The starting design is a 68-residue minibinder with three strands and a helix, set against ribosome-binding factor A from Verrucomicrobiae.

Target sequence: MPNLRQFRVRELLKREIGEILRREIPVETAGLVSVHDVILSNDLKSATVFVGILGSTEQKKHTEKLLHQLQPRIRGQLSKGVVLKYTPRLRFKVDDSVAEGDRVLRILDEIEKDLPQE

Starting binder: HNKSEVLKAILTPTYSEDGKSVFIHIYVEFIDPEGEPMIKDALHEVPKSDPAHDRIMEAIERIERRMQ

Structure prediction before any mutation:
């Protein structure tokens, strides 16, 4: 059963970070950026944001660097837009999945690899 | 912790009302490579026409068998 507080916070973060990224990252130079997933720490103090980039290889490389440079600004804007006790620290990862099925398969493969050994 | 370790995984496939997609709820509690406890709680919609559909369903079954 998912934790309703965790789920609600995650969905809020996906929406707000997506809006911030659309404002801060111009499509013409960086390609189309979207938030695919957010993974929160148990204490809600850190989050890993998986970002998809639709664009050329050069646009993807540029946008990945830009996300790292803009991280404090994005976190600052996030803190103003959400009602949370702590604004999580953000870490961005580029998700280069071509289709949704490929992304799900990669997730499942990682889970299977990290299962406890018998 | 020098690698990720899954503590709990609950994978729930549910077909859409029109039967053309499967929604896969992925809930995972894990320790990341830095030793931080993390939760992944995500919902993914995959069309049945997606080439990966059958492999996804097989992977879910394998993972659930190992978590029982």
């Amino acid at each position: 059963m998912p934790n309703l507080r965790q789920f609600r916070v995650r969905e809020l973060l996906k929406r707000e970070i997506g809006e911030i990224l659309r404002r801060e990252i111009p499509v013409e130079t960086a390609g189309l950026v979207s938030v695919h997933d957010v993974i929160l720490s148990n204490d809600l103090k850190s989050a890993t944001v998986f970002v998809g980039i639709l664009g050329s290889t050069e646009q993807k490389k540029h946008t990945e660097k830009l996300l790292h440079q803009l991280q404090p600004r994005i976190r600052g804007q996030l803190s103003k837009g959400v009602v949370l006790k702590y604004t999580p620290r953000l870490r961005f990862k580029v998700d280069d999945s071509v289709a949704e099925g490929d992304r799900v398969l990669r997730i499942l493969d990682e889970i299977e690899k990290d299962l406890p050994q018998e | 912790h020098n690698k990720s370790e899954v503590l709990k995984a609950i994978l729930t496939p549910t077909y859409s009302e029109d039967g053309k997609s499967v929604f896969i709820h992925i809930y995972v509690e894990f320790i990341d490579p830095e030793g931080e406890p993390m939760i992944k709680d995500a919902l993914h919609e995959v069309p049945k026409s997606d080439p990966a559909h059958d492999r996804i369903m097989e992977a879910i079954e394998r993972i659930e068998r190992r978590m029982q």

The binder holds two surfaces. Its third strand runs beside a target strand, with a backbone hydrogen bond between binder I39 and target L40. Its helix and sheet also gather around the target's C-terminal helix, where binder residues such as V28, I56 and I63 cover a nonpolar stripe formed by target V104, L105, L108 and I111.

All structures and binding outcomes here are computational estimates, and none has been measured. Each step makes one mutation in the parent sequence, meaning the best binder so far.

## Step 1: K40→Y

Adding K40→Y to the binder should make binding tighter. On the third strand, lysine forms a salt bridge with target D37 and touches target I39 and I107. Tyrosine keeps these neighbours, hydrogen-bonds to D37 and also reaches target R10. A ring with a polar tip seems to suit this mixed surface, even though binder D41 loses its salt bridge to R10. Y40 enters the parent sequence.

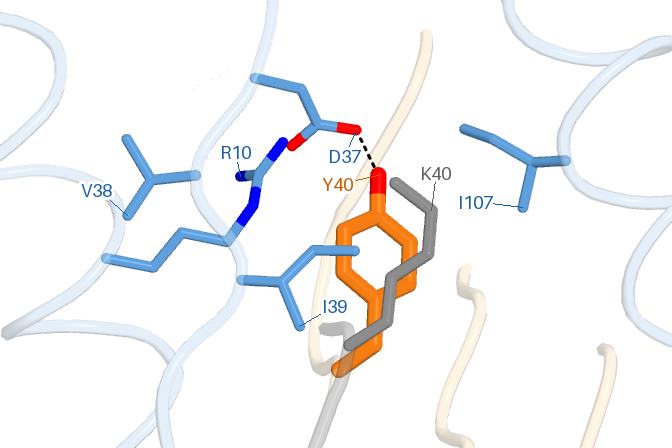
K40→Y near target R10, D37, I39 and I107, with the old side chain gray, the new one orange and target residues blue. Only one of the repeated predictions is pictured each time, with dashes for its possible hydrogen bonds; the discussion ignores those that don't recur across predictions.

## Step 2: E36→H

Carrying E36→H, the modelled complex appears less stable than with the parent sequence. The third-strand glutamate lies against target S41 and hydrogen-bonds to target S46, despite the nearby negative charge of target D43. Histidine only grazes target R89, and the backbone bond from binder I39 to target L40 disappears, suggesting a loosened strand pairing. E36 stays.

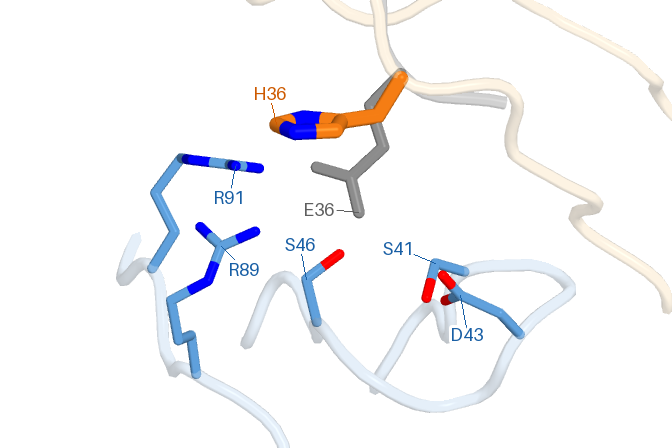
E36→H with target S41, D43, S46, R89 and R91.

## Step 3: E36→L

With E36→L, the binder is predicted to bind far worse than the parent sequence. Leucine cannot make glutamate's side-chain hydrogen bond, which may matter. However, the variant cannot be placed reliably on the target, so its contacts offer no explanation. It is dropped.

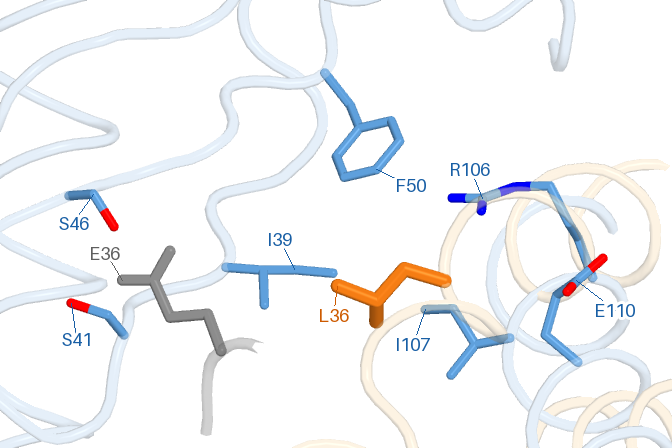
E36→L laid onto the parent's pose, near target I39, S41, S46 and I107.

## Step 4: D41→N

The D41→N variant shows improved predicted binding. In the parent, this third-strand aspartate rests against target F7 and hydrogen-bonds to the backbone of target N3. Asparagine does both and adds a bond to the backbone of target P2. Its neutral amide can donate hydrogen bonds as well as accept them, which probably helps here. Although binder E34 loses a salt bridge to target R91, N41 is carried forward.

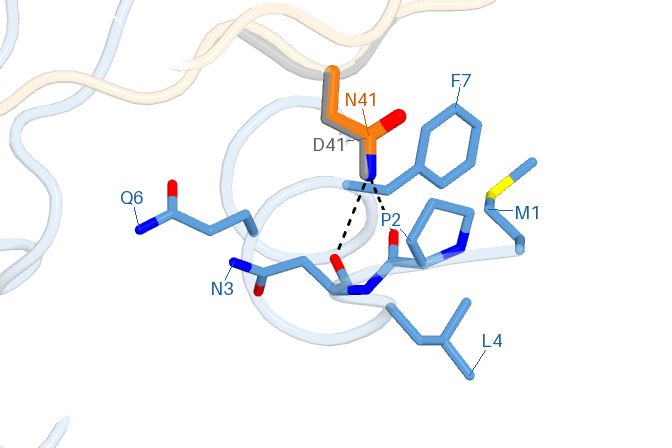
D41→N beside target P2, N3, Q6 and F7.

## Step 5: P37→N

Introducing P37→N should make little difference to binding. Both residues link the third strand to target N42 through a hydrogen bond between backbones, which apparently works with either side chain. The parent keeps P37.

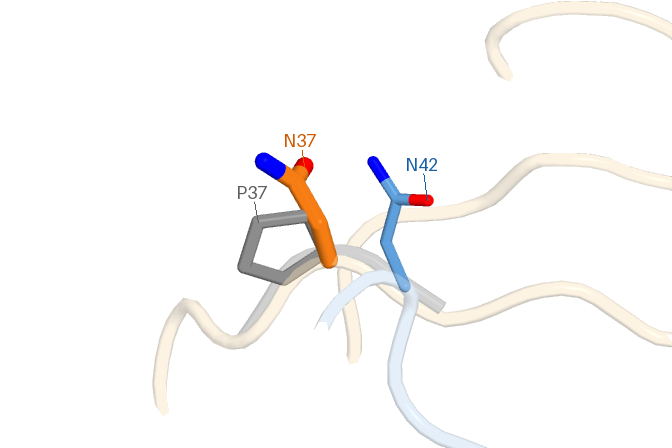
P37→N beside target N42.

## Step 6: A42→K

With A42→K, the computed complex appears much less stable. The small third-strand alanine fits against target R10, whereas lysine brings a positive charge close to target K14. Repulsion and extra bulk are plausible causes, and binder Y27, E36 and I39 also lose contacts. A42 is retained.

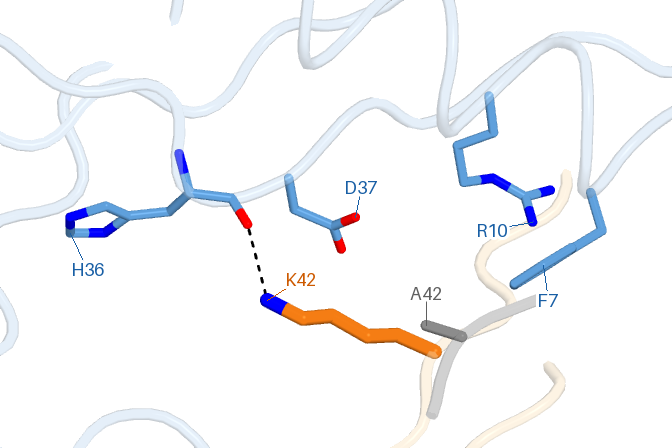
A42→K with target F7, R10, H36 and D37.

## Step 7: N41→E

Carrying N41→E, the binder is expected to bind far worse than the parent sequence. Glutamate finds no lasting partner, giving up asparagine's contacts with target P2, N3 and F7, while binder Y40 and A42 lose touch with target R10. Both acids trail asparagine here, which suggests a preference for a short, neutral hydrogen-bond donor. N41 stays.

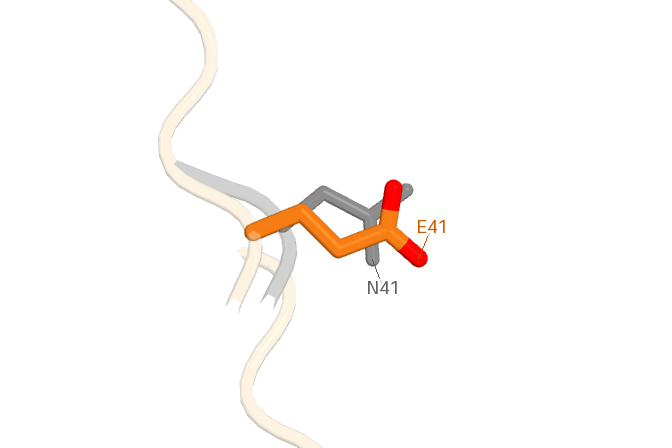
N41→E, with the old binder laid onto the new pose and no target residue near enough to draw.

## Step 8: I63→Y

The I63→Y variant shows essentially unchanged binding in the prediction. From the binder helix, isoleucine meets target L108, I111 and E112, while tyrosine meets target L115 instead. One nonpolar contact may compensate for the others, but without a gain the parent keeps I63.

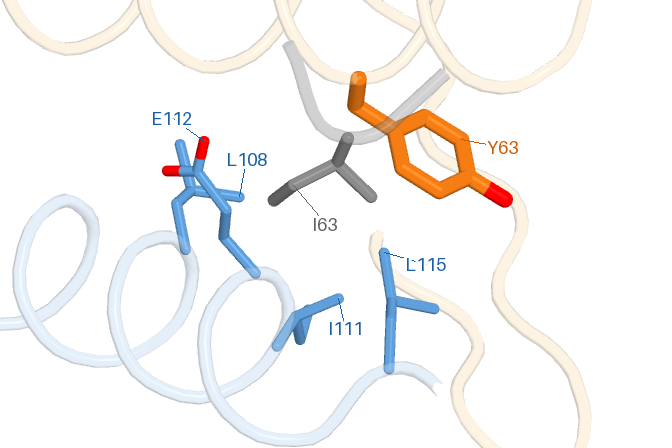
I63→Y among target L108, I111, E112 and L115.

## Step 9: D50→S

Putting D50→S into the binder should make binding much weaker. This loop aspartate hydrogen-bonds to the backbone of target G101, near the start of the C-terminal helix, where a negative charge is generally favorable. Serine merely brushes target S97 and G101. Binder F30 and M38 also lose target I39, so the aspartate may help position the whole binder. It is kept.

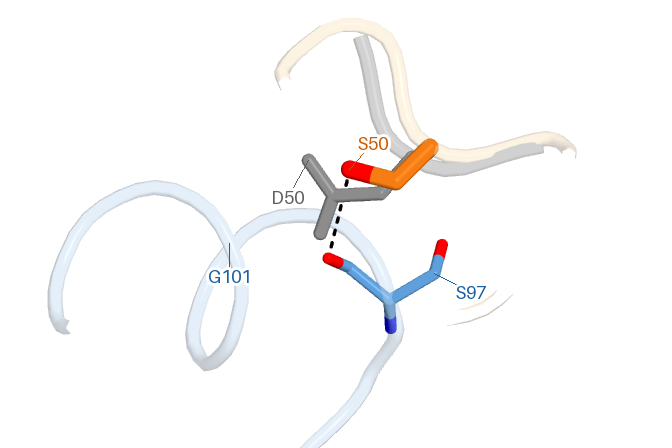
D50→S near target S97 and G101, with the old binder laid onto the new pose.

## Step 10: H25→F

Carrying H25→F, the predicted complex appears less stable. On the second strand, histidine touches target M1, and phenylalanine touches both M1 and P2. These contacts do not explain the decline, a reminder that touching more residues need not help. H25 remains.

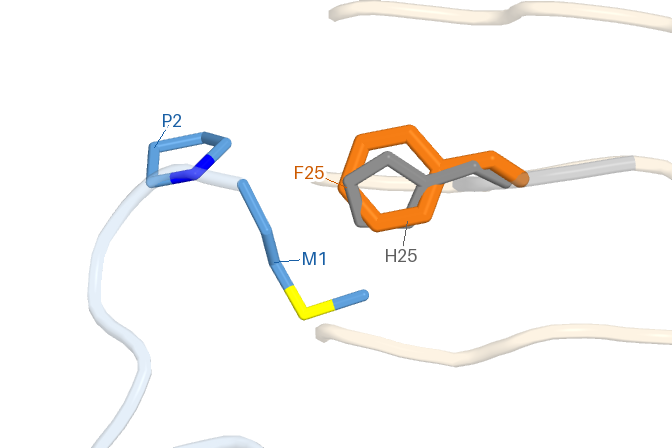
H25→F beside target M1 and P2.

## Step 11: A52→K

With A52→K, the binder is predicted to bind like the parent sequence. Alanine, early in the binder helix, touches target G101. Lysine adds contact with target L105 and a salt bridge to target D102. The cost of ordering and partly dehydrating a long, charged side chain may cancel those gains. The mutation is not adopted.

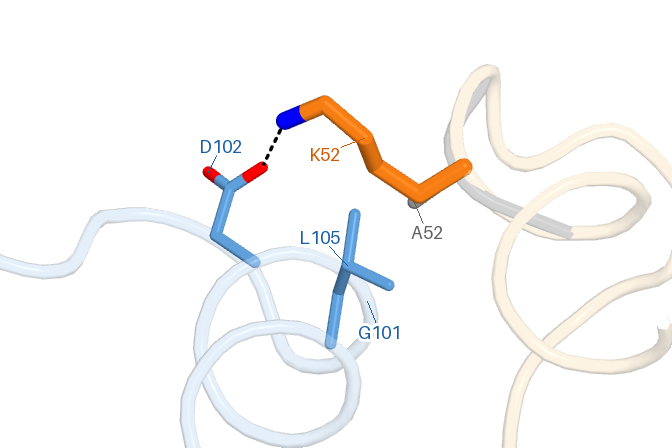
A52→K with target G101, D102 and L105.

## Step 12: D54→K

The D54→K variant shows about the same computed binding. Neither side chain at this helix position engages the target consistently, which probably explains why reversing the charge is tolerated. Binder E34 and R66 gain polar contacts without evident benefit, and D54 stays.

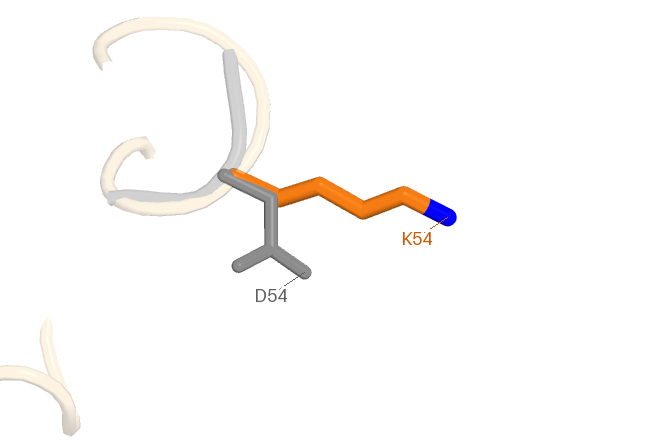
D54→K, with no target residue near enough to draw.

## Step 13: R62→K

Adding R62→K should leave binding much as it is. Both residues reach from the binder helix to lie against target E112 and form a salt bridge with it, so either positive group appears to serve. The parent keeps R62.

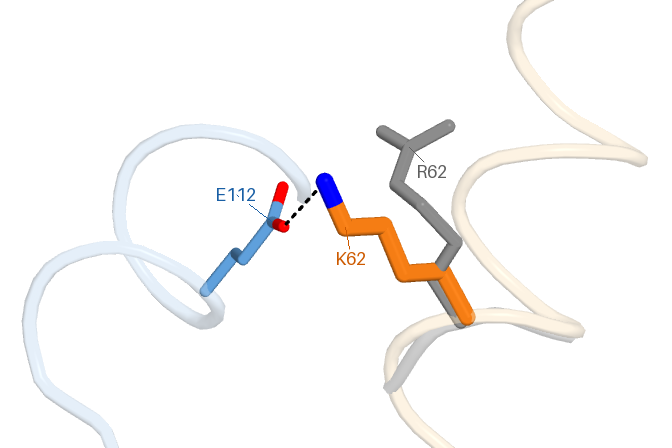
R62→K beside target E112.

## Step 14: S21→T

With S21→T, the modelled complex appears about as stable as before. This second-strand position has no persistent target partner with either residue, so the added methyl group presumably has nothing to contribute. S21 remains.

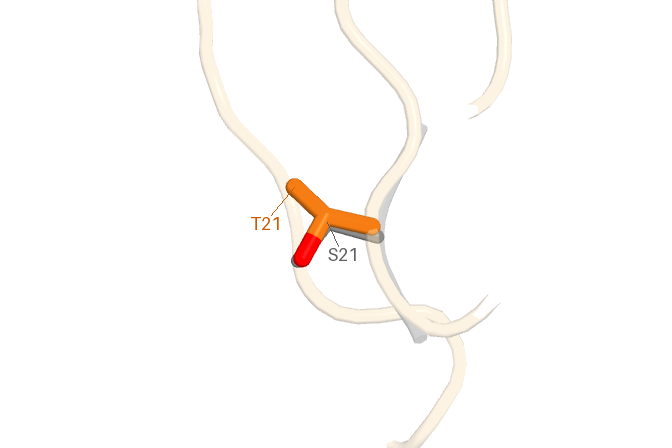
S21→T, with no target residue within drawing distance.

## Step 15: I26→A

Carrying I26→A, the binder is expected to bind worse than the parent sequence. Isoleucine extends from the second strand to target I107, and alanine no longer holds that contact. Lost nonpolar burial is the likely cost, so I26 is retained.

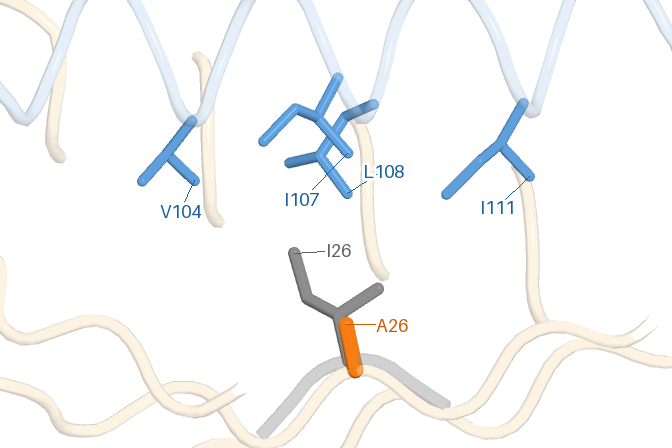
I26→A with target V104, I107, L108 and I111.

## Step 16: Y40→F

The Y40→F variant shows greatly reduced predicted binding. This mutation removes only the hydroxyl. The ring still meets target D37, I39 and I107, but the hydrogen bond to D37 is gone, and binder positions 40 and 42 no longer rest against target R10. Lysine and tyrosine both give D37 a polar partner, so the ring alone seems insufficient. Y40 stays.

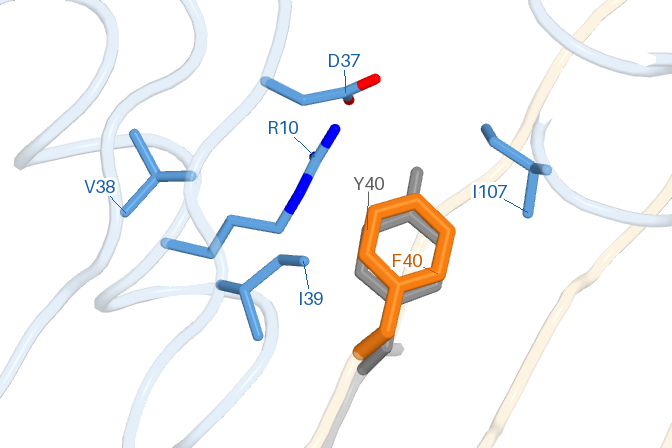
Y40→F among target R10, D37, I39 and I107.

## Step 17: F30→M

Introducing F30→M should make binding much weaker. The second-strand phenylalanine lies against target I39, while methionine makes no stable contact. Binder I26, Y27 and E36 lose contacts too, suggesting that the rigid ring helps seat the sheet. F30 is kept.

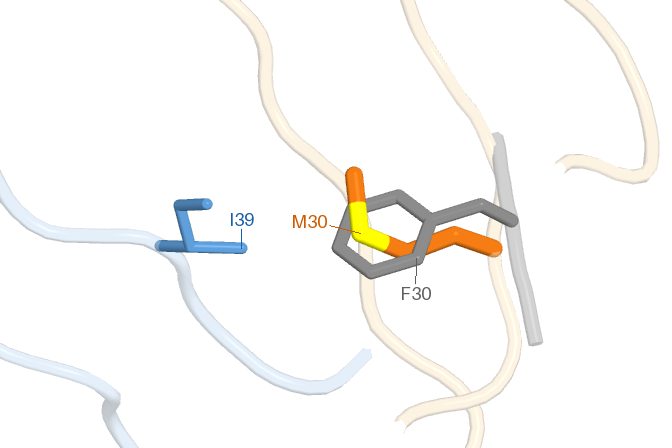
F30→M beside target I39.

## What this target wants

The best design carries K40→Y and D41→N. Its predicted binding is far better than that of the starting design, and its interface is modelled with confidence.

Final binder: HNKSEVLKAILTPTYSEDGKSVFIHIYVEFIDPEGEPMIYNALHEVPKSDPAHDRIMEAIERIERRMQ

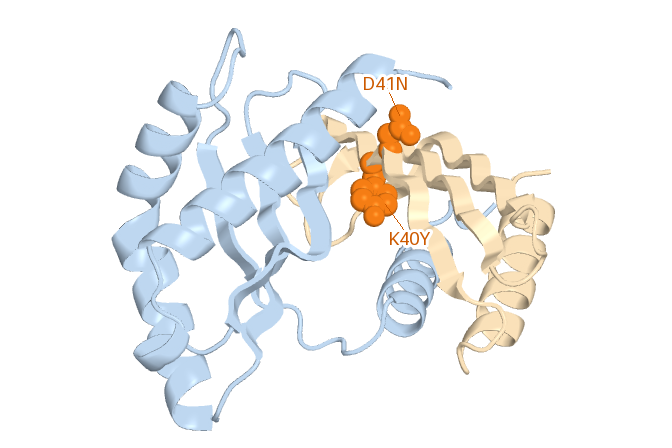
The final complex, with the target pale blue, the binder pale orange and the side chains from K40→Y and D41→N as orange spheres.

The predictions favor closely matched chemistry along the binder's third strand. Position 40 does best with a ring that can also hydrogen-bond to target D37, and position 41 with a short, neutral amide for the target's N-terminal backbone. Small alanine suits position 42 beside target R10, and glutamate is preferred to histidine or leucine at 36.

Around that strand, they favor large nonpolar side chains at binder 26 and 30, against target I107 and I39, and an aspartate at binder 50 for the backbone of target G101. The binder helix covers the target's nonpolar stripe and tolerates the mutations tried at 52, 54, 62 and 63 without gaining from them. The binder changes to avoid, on these predictions, are an acid at 41, lysine at 42, phenylalanine at 25, and removing the hydroxyl at 40, the ring at 30, the bulk at 26 or the carboxylate at 36 or 50.